The target is small ribosomal subunit protein bS6 from Clostridia: MRKYECLYIIDAELEEDAIQAEVDKYAQLLEKHECEEVSIDAWGKRRLAYEIRKKREGYYVLMEYNGPADFVSELERLMGIDEKVMKYLVTKKEK

The starting binder is: GSEDEEERERKKRFIRALLRMIQQEMEERIREAAEAEDLEEEKEKIKRIIREARRGLEAFIRELGIDADEFAEEIERVFNELLRKLEEVR

Computed backbone of the complex, before any changes:
Amino acid sequence: MRKYECLYIIDAELEEDAIQAEVDKYAQLLEKHECEEVSIDAWGKRRLAYEIRKKREGYYVLMEYNGPADFVSELERLMGIDEKVMKYLVTKKEK
Amino acid sequence: GSEDEEERERKKRFIRALLRMIQQEMEERIREAAEAEDLEEEKEKIKRIIREARRGLEAFIRELGIDADEFAEEIERVFNELLRKLEEVR
């Protein structure tokens, strides 16, 4: 079990319900993989610091959790194929 | 109170996560620049994007009510390193 941080950006052009469904999707994924001390912080629609896919806004979500190291690859794979996720970064935290 | 300090720490965690994401994104663009048809044009484009990302980050920090000077040394280090890496692409 290691401490991880995941920042990801949801396409802000989606309807509010679709955005919430994405937030719920990854929160449930953490629960399914027995992650502990989960913190999910939805920062909302904001201007991007840089343009992604010709868009200037995104919906930022910061997740922190303790989880197994082998889950990181699965999280990254799912976010990588999810067209509604514009960008993501999983960072391993120091103990 | 302690709630104000906790909220300030949450904002700082978000700012650091965002800086890391910007750094990774710019590094990826720098790596891909070597494959561009017009290298010098691509390098100038990426340089502009790096500078805009820095300005966007600094504006974001101010919008959160955090003194951007608290991150100045880290921001300077990260963005100077990105510009140095970009200049080295041949």

All structures and outcomes below are a model's predictions, plausible but never checked by experiment.

## Round 1: Met21

What does tryptophan do in place of the binder's Met21, which rests on target Leu7, Ile9, Lys87, Tyr88 and Leu89? The predicted effect is strongly negative. The ring reaches target Tyr50 and Ile52 but leaves Tyr88, suggesting that this first-helix site suits a slimmer, flexible chain. The starting design remains the incumbent, the best so far.

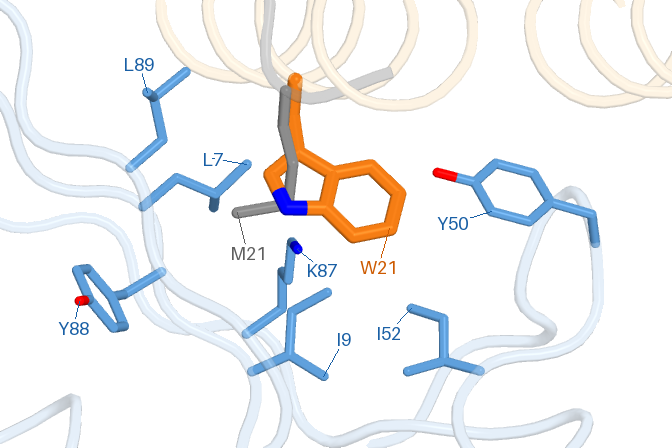
Tryptophan (orange) in place of Met21 (gray), with target residues including Leu7, Tyr50 and Tyr88 in blue. The close-ups each come from a single predicted structure, whose polar contacts are dashed; the text goes by what most predictions agree on, which may be fewer bonds.

## Round 2: Lys11, Arg13, Glu25

What about tryptophan in place of Lys11, isoleucine in place of Arg13 and tyrosine in place of Glu25? The originals meet target Trp43, Glu64 and Lys87, respectively. This variant is predicted to bind far worse. Both new rings keep the old packing partners, but the salt bridges to Glu64 and Lys87 vanish, a likely cost.

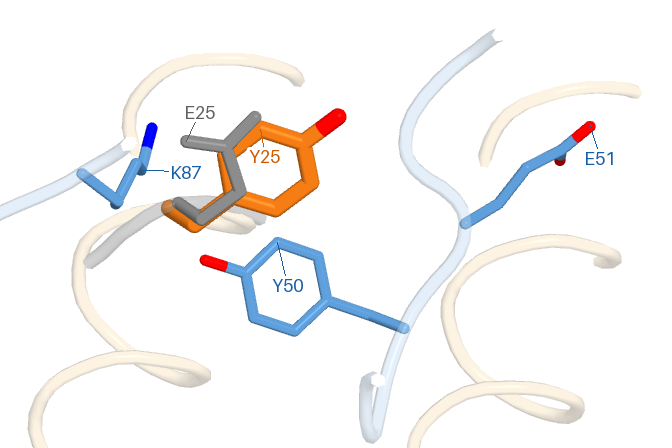
Tyrosine in place of Glu25, beside target Tyr50, Glu51 and Lys87.

## Round 3: Ala17, Met26, Ala53

Binder Ala17 touches target Leu7, Met26 touches target Tyr50, and Ala53 grazes target Ala49 and Tyr50. What if leucine, histidine and methionine, respectively, take their places? Binding is predicted to weaken greatly. Met53 reaches Tyr50 as His26 leaves it. Leu17 shifts onto target Glu5 and Leu62, perhaps crowding out binder Arg20, which loses its salt bridge to Glu5.

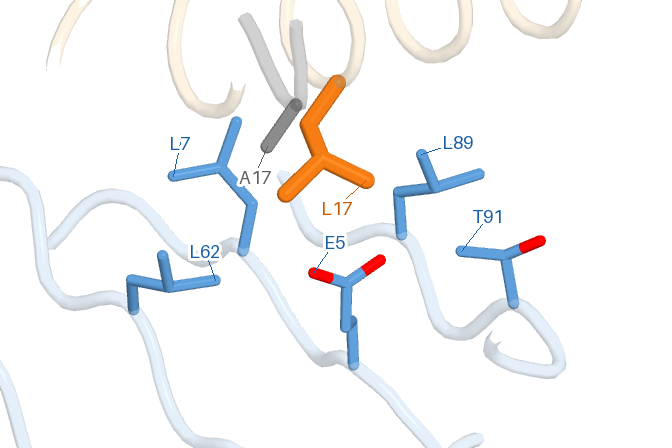
Leucine in place of Ala17, near target Glu5, Leu7 and Leu62.

## Round 4: Arg13, Arg20, Met21

How does the binder fare with asparagine in place of Arg13 and glutamine in place of both Arg20 and Met21? The arginines pair with target Glu64 and Glu5, while the methionine covers the Leu7 patch. A much weaker binder is expected. Gln21 hydrogen-bonds to target Tyr50 and the Leu7 backbone, probably poor compensation for the lost salt bridges and nonpolar packing.

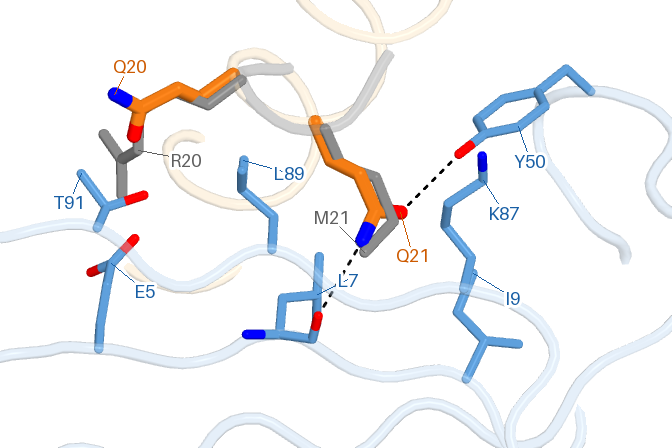
Glutamines in place of Met21 and Arg20, near target Glu5, Leu7 and Tyr50.

## Round 5: Glu28

Does arginine in place of Glu28, which only brushes target Lys87, matter? The predicted effect is neutral, and the incumbent stays. Arg28 brings a like charge near Lys87, perhaps cheaply at this peripheral position, while binder Glu63 pairs with target Arg46.

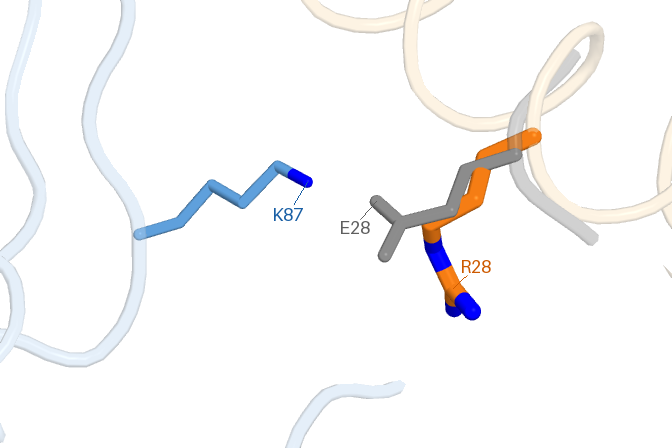
Arginine in place of Glu28, beside target Lys87.

## Round 6: Lys11

What follows from alanine in place of Lys11, which lies against target Trp43? The substitution is predicted to be tolerated, though it is not kept. Alanine hardly reaches the ring, so the lysine's contact seems dispensable.

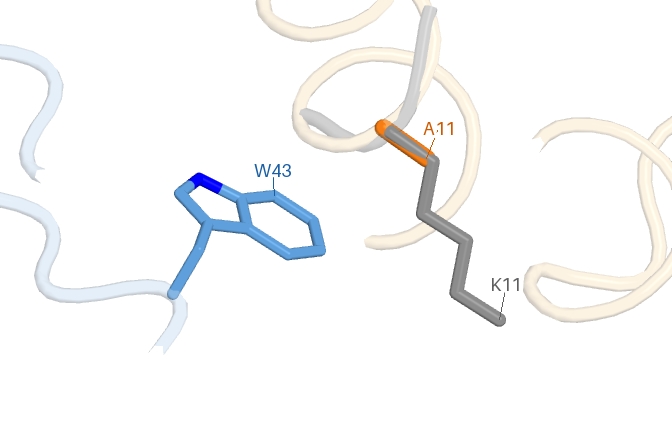
Alanine in place of Lys11, beside target Trp43.

## Round 7: Glu44, Lys45, Phe60

What if the binder's second helix carries arginine in place of Glu44, glutamate in place of Lys45 and leucine in place of Phe60? Only the phenylalanine has a steady target partner, Arg46. The trio is predicted to strengthen binding and becomes the incumbent. Leu60 merely skims Arg46, binder Glu63 gains a salt bridge to it, and the other two substitutions stay off the target. That bridge also appears in round 5 without benefit, so the contacts leave the gain unexplained.

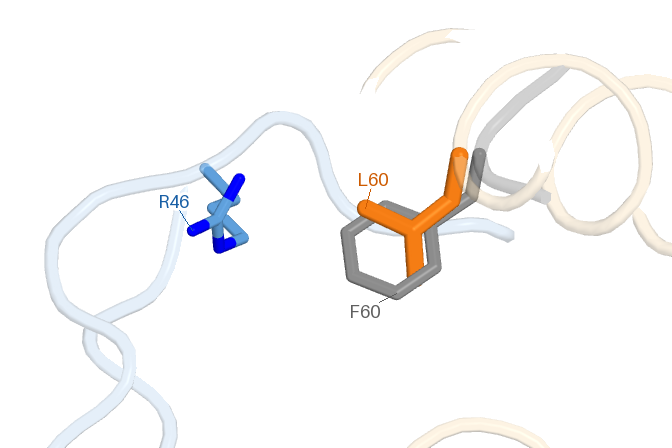
Leucine in place of Phe60, beside target Arg46.

## Round 8: Arg13, Phe14, Ile22

Binder Arg13 pairs with target Glu64; Phe14 nestles among target Leu7, Trp43, Arg46 and Tyr60; and Ile22 meets target Ala49 and Tyr50. What do asparagine, leucine and phenylalanine do in their respective places? The design is predicted to bind worse. The salt bridge disappears, Leu14 keeps only Trp43, and Phe22 only Tyr50. Thinner packing and lost charge pairing may both contribute.

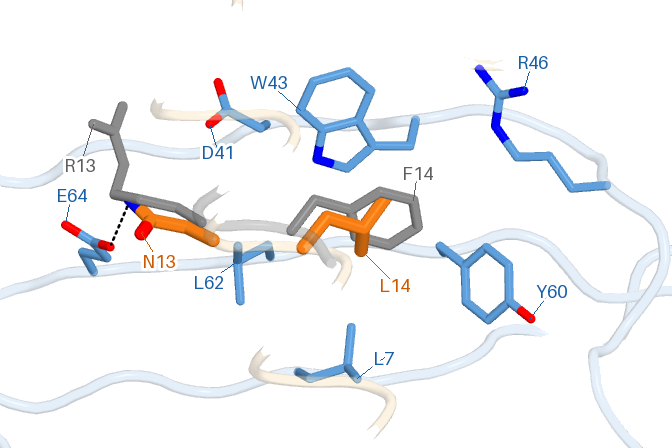
Leucine in place of Phe14 and asparagine in place of Arg13, near target Trp43, Tyr60 and Glu64.

## Round 9: Glu32

What about alanine in place of Glu32, which has no lasting target contact? Predicted binding is essentially unchanged, and the incumbent stands. Binder Glu28 gains a salt bridge to target Lys87, but the alanine also lacks a partner, which probably explains the indifference.

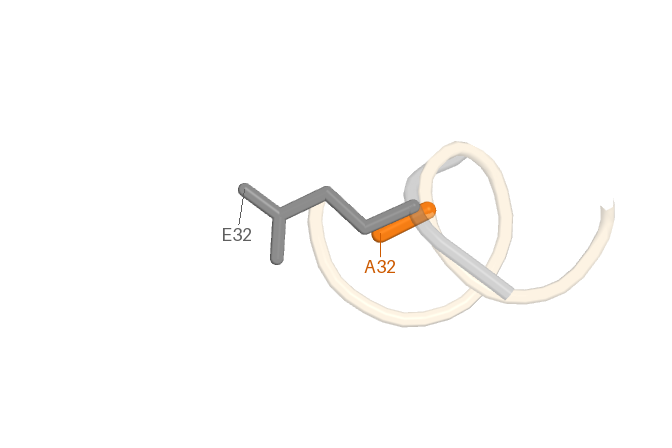
Alanine in place of Glu32, with no target residue close enough to draw.

## Round 10: Gly56

What happens with valine in place of Gly56, a second-helix residue just within reach of target Ala49? This substitution is predicted to be advantageous and joins the incumbent. Valine settles against target Arg47 and Ala49, while binder Ala53 and Leu60 close onto target Ala49 and Arg46. Although some packing elsewhere loosens, the small nonpolar branch probably fills a gap that glycine leaves open.

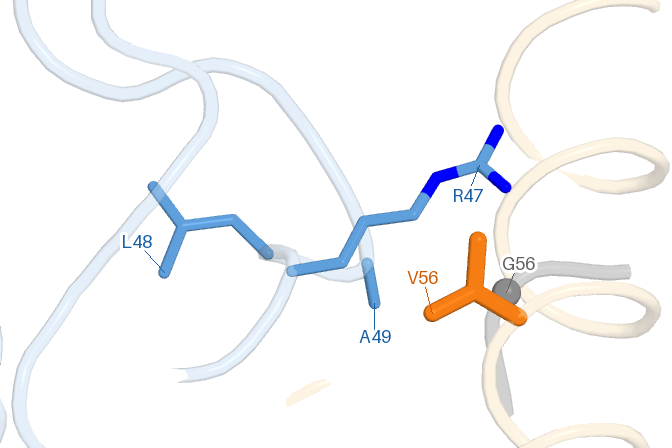
Valine in place of Gly56, beside target Arg47, Leu48 and Ala49.

## Round 11: Ala17, Ile22, Leu64

How do phenylalanine in place of Ala17 and tyrosines in place of Ile22 and Leu64 fare? The first two originals touch target Leu7 and Ala49, while the last skims target Trp43 and Arg46. The combination is predicted to be very damaging. Phe17 spreads over target Glu5, Leu7, Leu62 and Thr91, Tyr22 adds target Tyr50, and Tyr64 hydrogen-bonds to Arg46. Yet binder Leu18, Ala53 and Val56 lose contacts, as though the rings prop the surfaces apart.

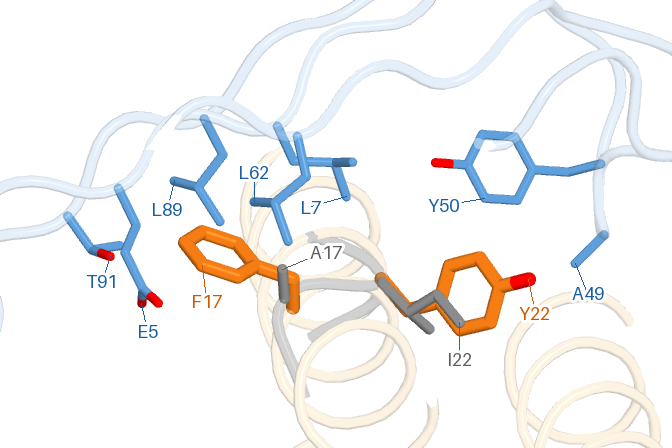
Phenylalanine in place of Ala17 and tyrosine in place of Ile22, near target Leu7, Ala49 and Tyr50.

## Round 12: Leu60

What does glutamine do in place of Leu60, which leans on target Arg46? Binding is expected to stay about level, and leucine is retained. Glutamine hydrogen-bonds to the same arginine, apparently an even trade for packing.

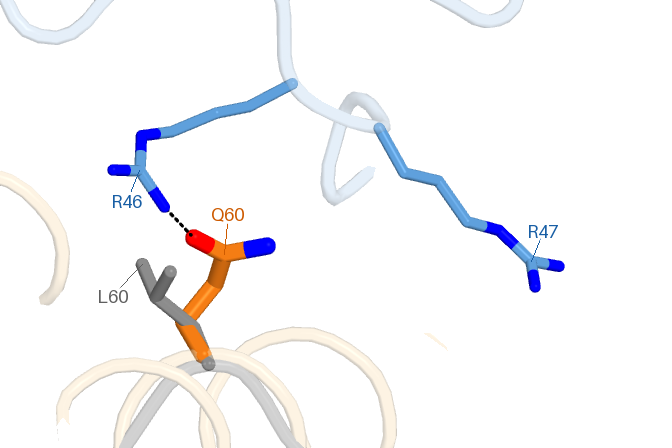
Glutamine in place of Leu60, beside target Arg46 and Arg47.

## Round 13: Glu7, Lys11, Glu28

Binder Glu7 grazes target Trp43, Lys11 rests on it, and Glu28 has no steady partner. What if tyrosine, alanine and arginine take their respective places? The set is predicted to be tolerated, without displacing the incumbent. Tyr7 and Ala11 both touch Trp43, and Arg28 approaches target Lys87. These outlying positions seem permissive.

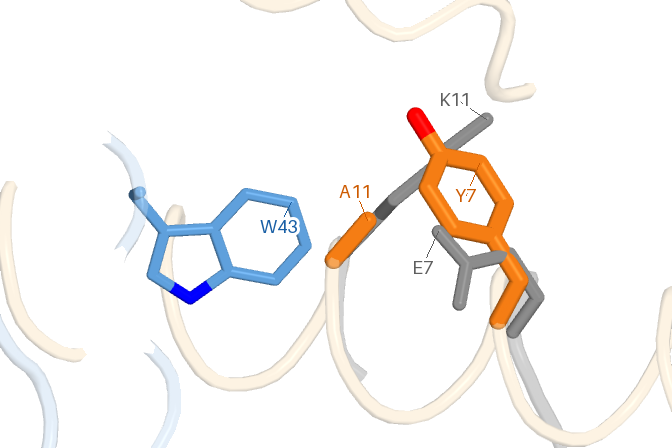
Alanine in place of Lys11 and tyrosine in place of Glu7, beside target Trp43.

## Round 14: Lys11, Arg13, Ala17

What comes of isoleucine in place of Lys11, glutamate in place of Arg13 and tryptophan in place of Ala17? The originals contact target Trp43, Glu64 and Leu7, in that order. This is expected to be a far weaker binder. It cannot be placed reliably on the target, so repulsion from Glu64 and crowding at binder position 17 are only guesses.

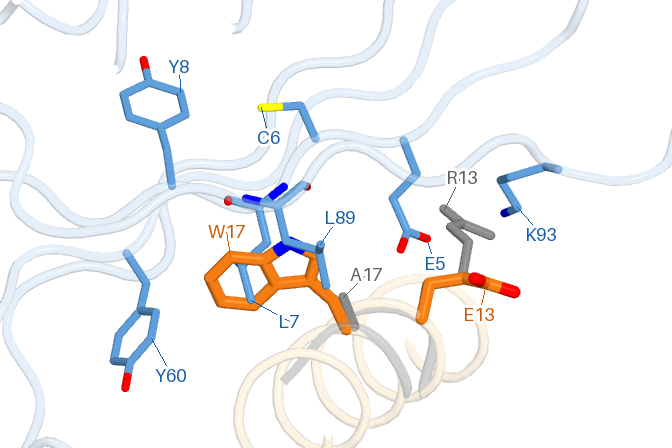
Tryptophan in place of Ala17 and glutamate in place of Arg13, laid onto the earlier design's pose near target Glu5, Leu7 and Lys93.

## Round 15: Ala17

And lysine in place of Ala17, whose methyl group sits on target Leu7? The predicted effect is negative. Lysine adds target Glu5, Leu62 and Leu89 and hydrogen-bonds to Thr91, but binder Arg20 loses its bridge to Glu5. Every larger residue tried here accompanies a predicted loss, suggesting limited room, though only this round isolates the position.

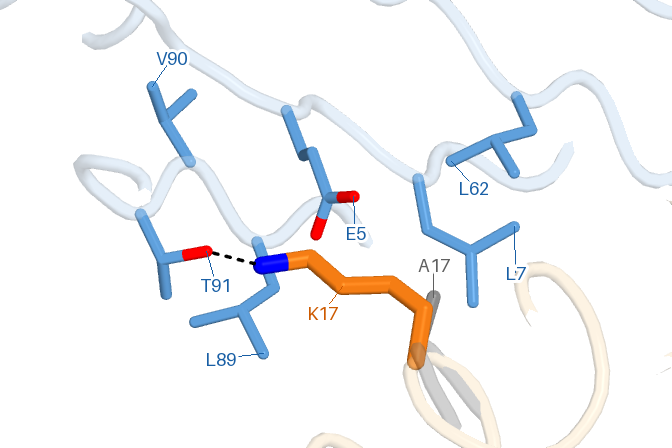
Lysine in place of Ala17, near target Glu5, Leu7 and Thr91.

## Round 16: Arg10, Arg20, Met26

Binder Arg10 and Arg20 pair with target Asp41 and Glu5, and Met26 touches target Tyr50. What changes with phenylalanine, tyrosine and leucine in their respective places? They are predicted to weaken binding. Phe10 retains contact with target Trp43, Tyr20 finds target Leu89, and Leu26 disengages. Neutral rings probably cannot make up for the missing salt bridges.

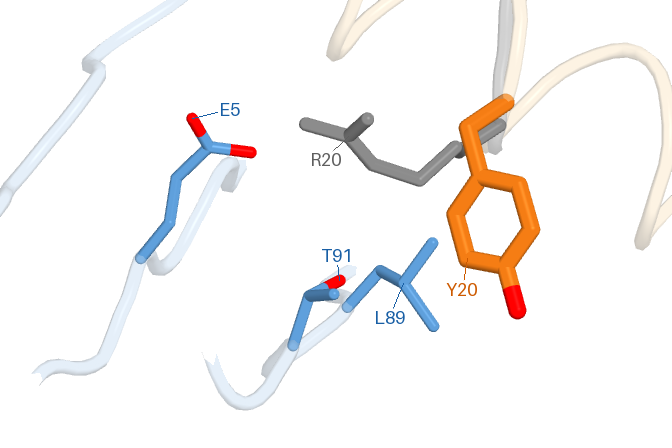
Tyrosine in place of Arg20, near target Glu5, Leu89 and Thr91.

## Round 17: Arg10, Phe14, Leu18

What about tryptophan in place of Arg10, tyrosine in place of Phe14 and phenylalanine in place of Leu18? The arginine pairs with target Asp41, and the others share target Leu7 and Tyr60. The variant is predicted to bind much worse. Trp10 hydrogen-bonds to Asp41, Tyr14 leaves Tyr60 and hydrogen-bonds to the target backbone, and Phe18 trades Leu7 for target Ala49. Added bulk and the lost salt bridge may outweigh the new bonds.

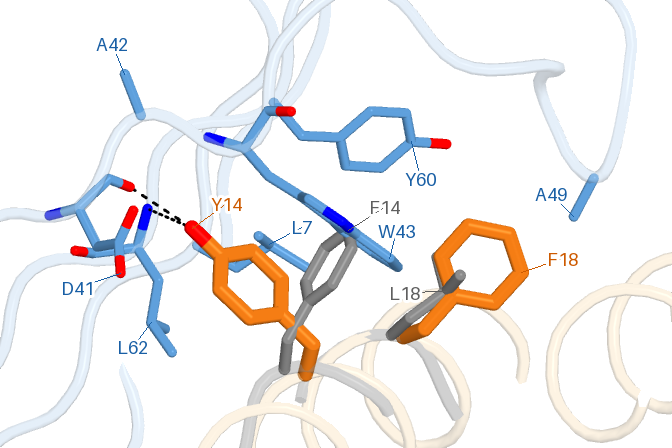
Tyrosine in place of Phe14 and phenylalanine in place of Leu18, near target Leu7, Trp43 and Tyr60.

## What the predictions favor

The best design overall comes from round 10 and carries Arg44, Glu45, Val56 and Leu60: GSEDEEERERKKRFIRALLRMIQQEMEERIREAAEAEDLEEEKREIKRIIREARRVLEALIRELGIDADEFAEEIERVFNELLRKLEEVR

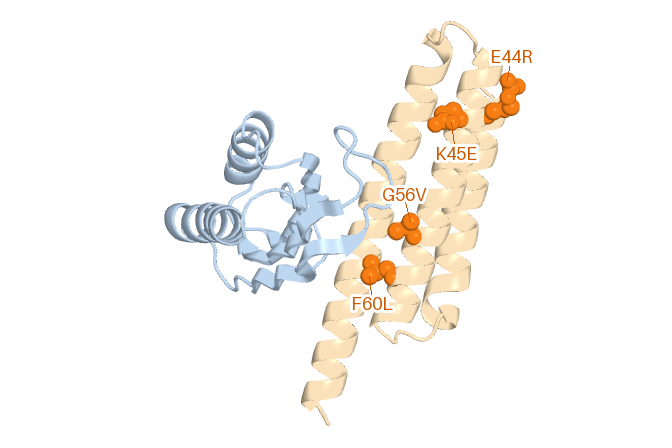
The final complex, with the target pale blue, the binder pale orange and side chains that differ from the start as orange spheres.

The predictions favor a first helix that lays nonpolar Phe14, Leu18 and flexible Met21 on the target's strands around Leu7, with a small alanine at binder position 17. Around this core they favor complementary charges: binder Arg10, Arg13, Arg20 and Glu25 facing target Asp41, Glu64, Glu5 and Lys87. Among these positions, only 17 and 21 are tested alone, so the other preferences are less certain.

On the second helix, the predictions favor valine at position 56 against target Arg47 and Ala49, and accept leucine or glutamine at 60. Binder positions 11, 28 and 32 appear forgiving. The changes to avoid are extra bulk at 17 or 21, several new rings in the interface at once, and probably a polar residue at 21 or removal of the first helix's salt bridges.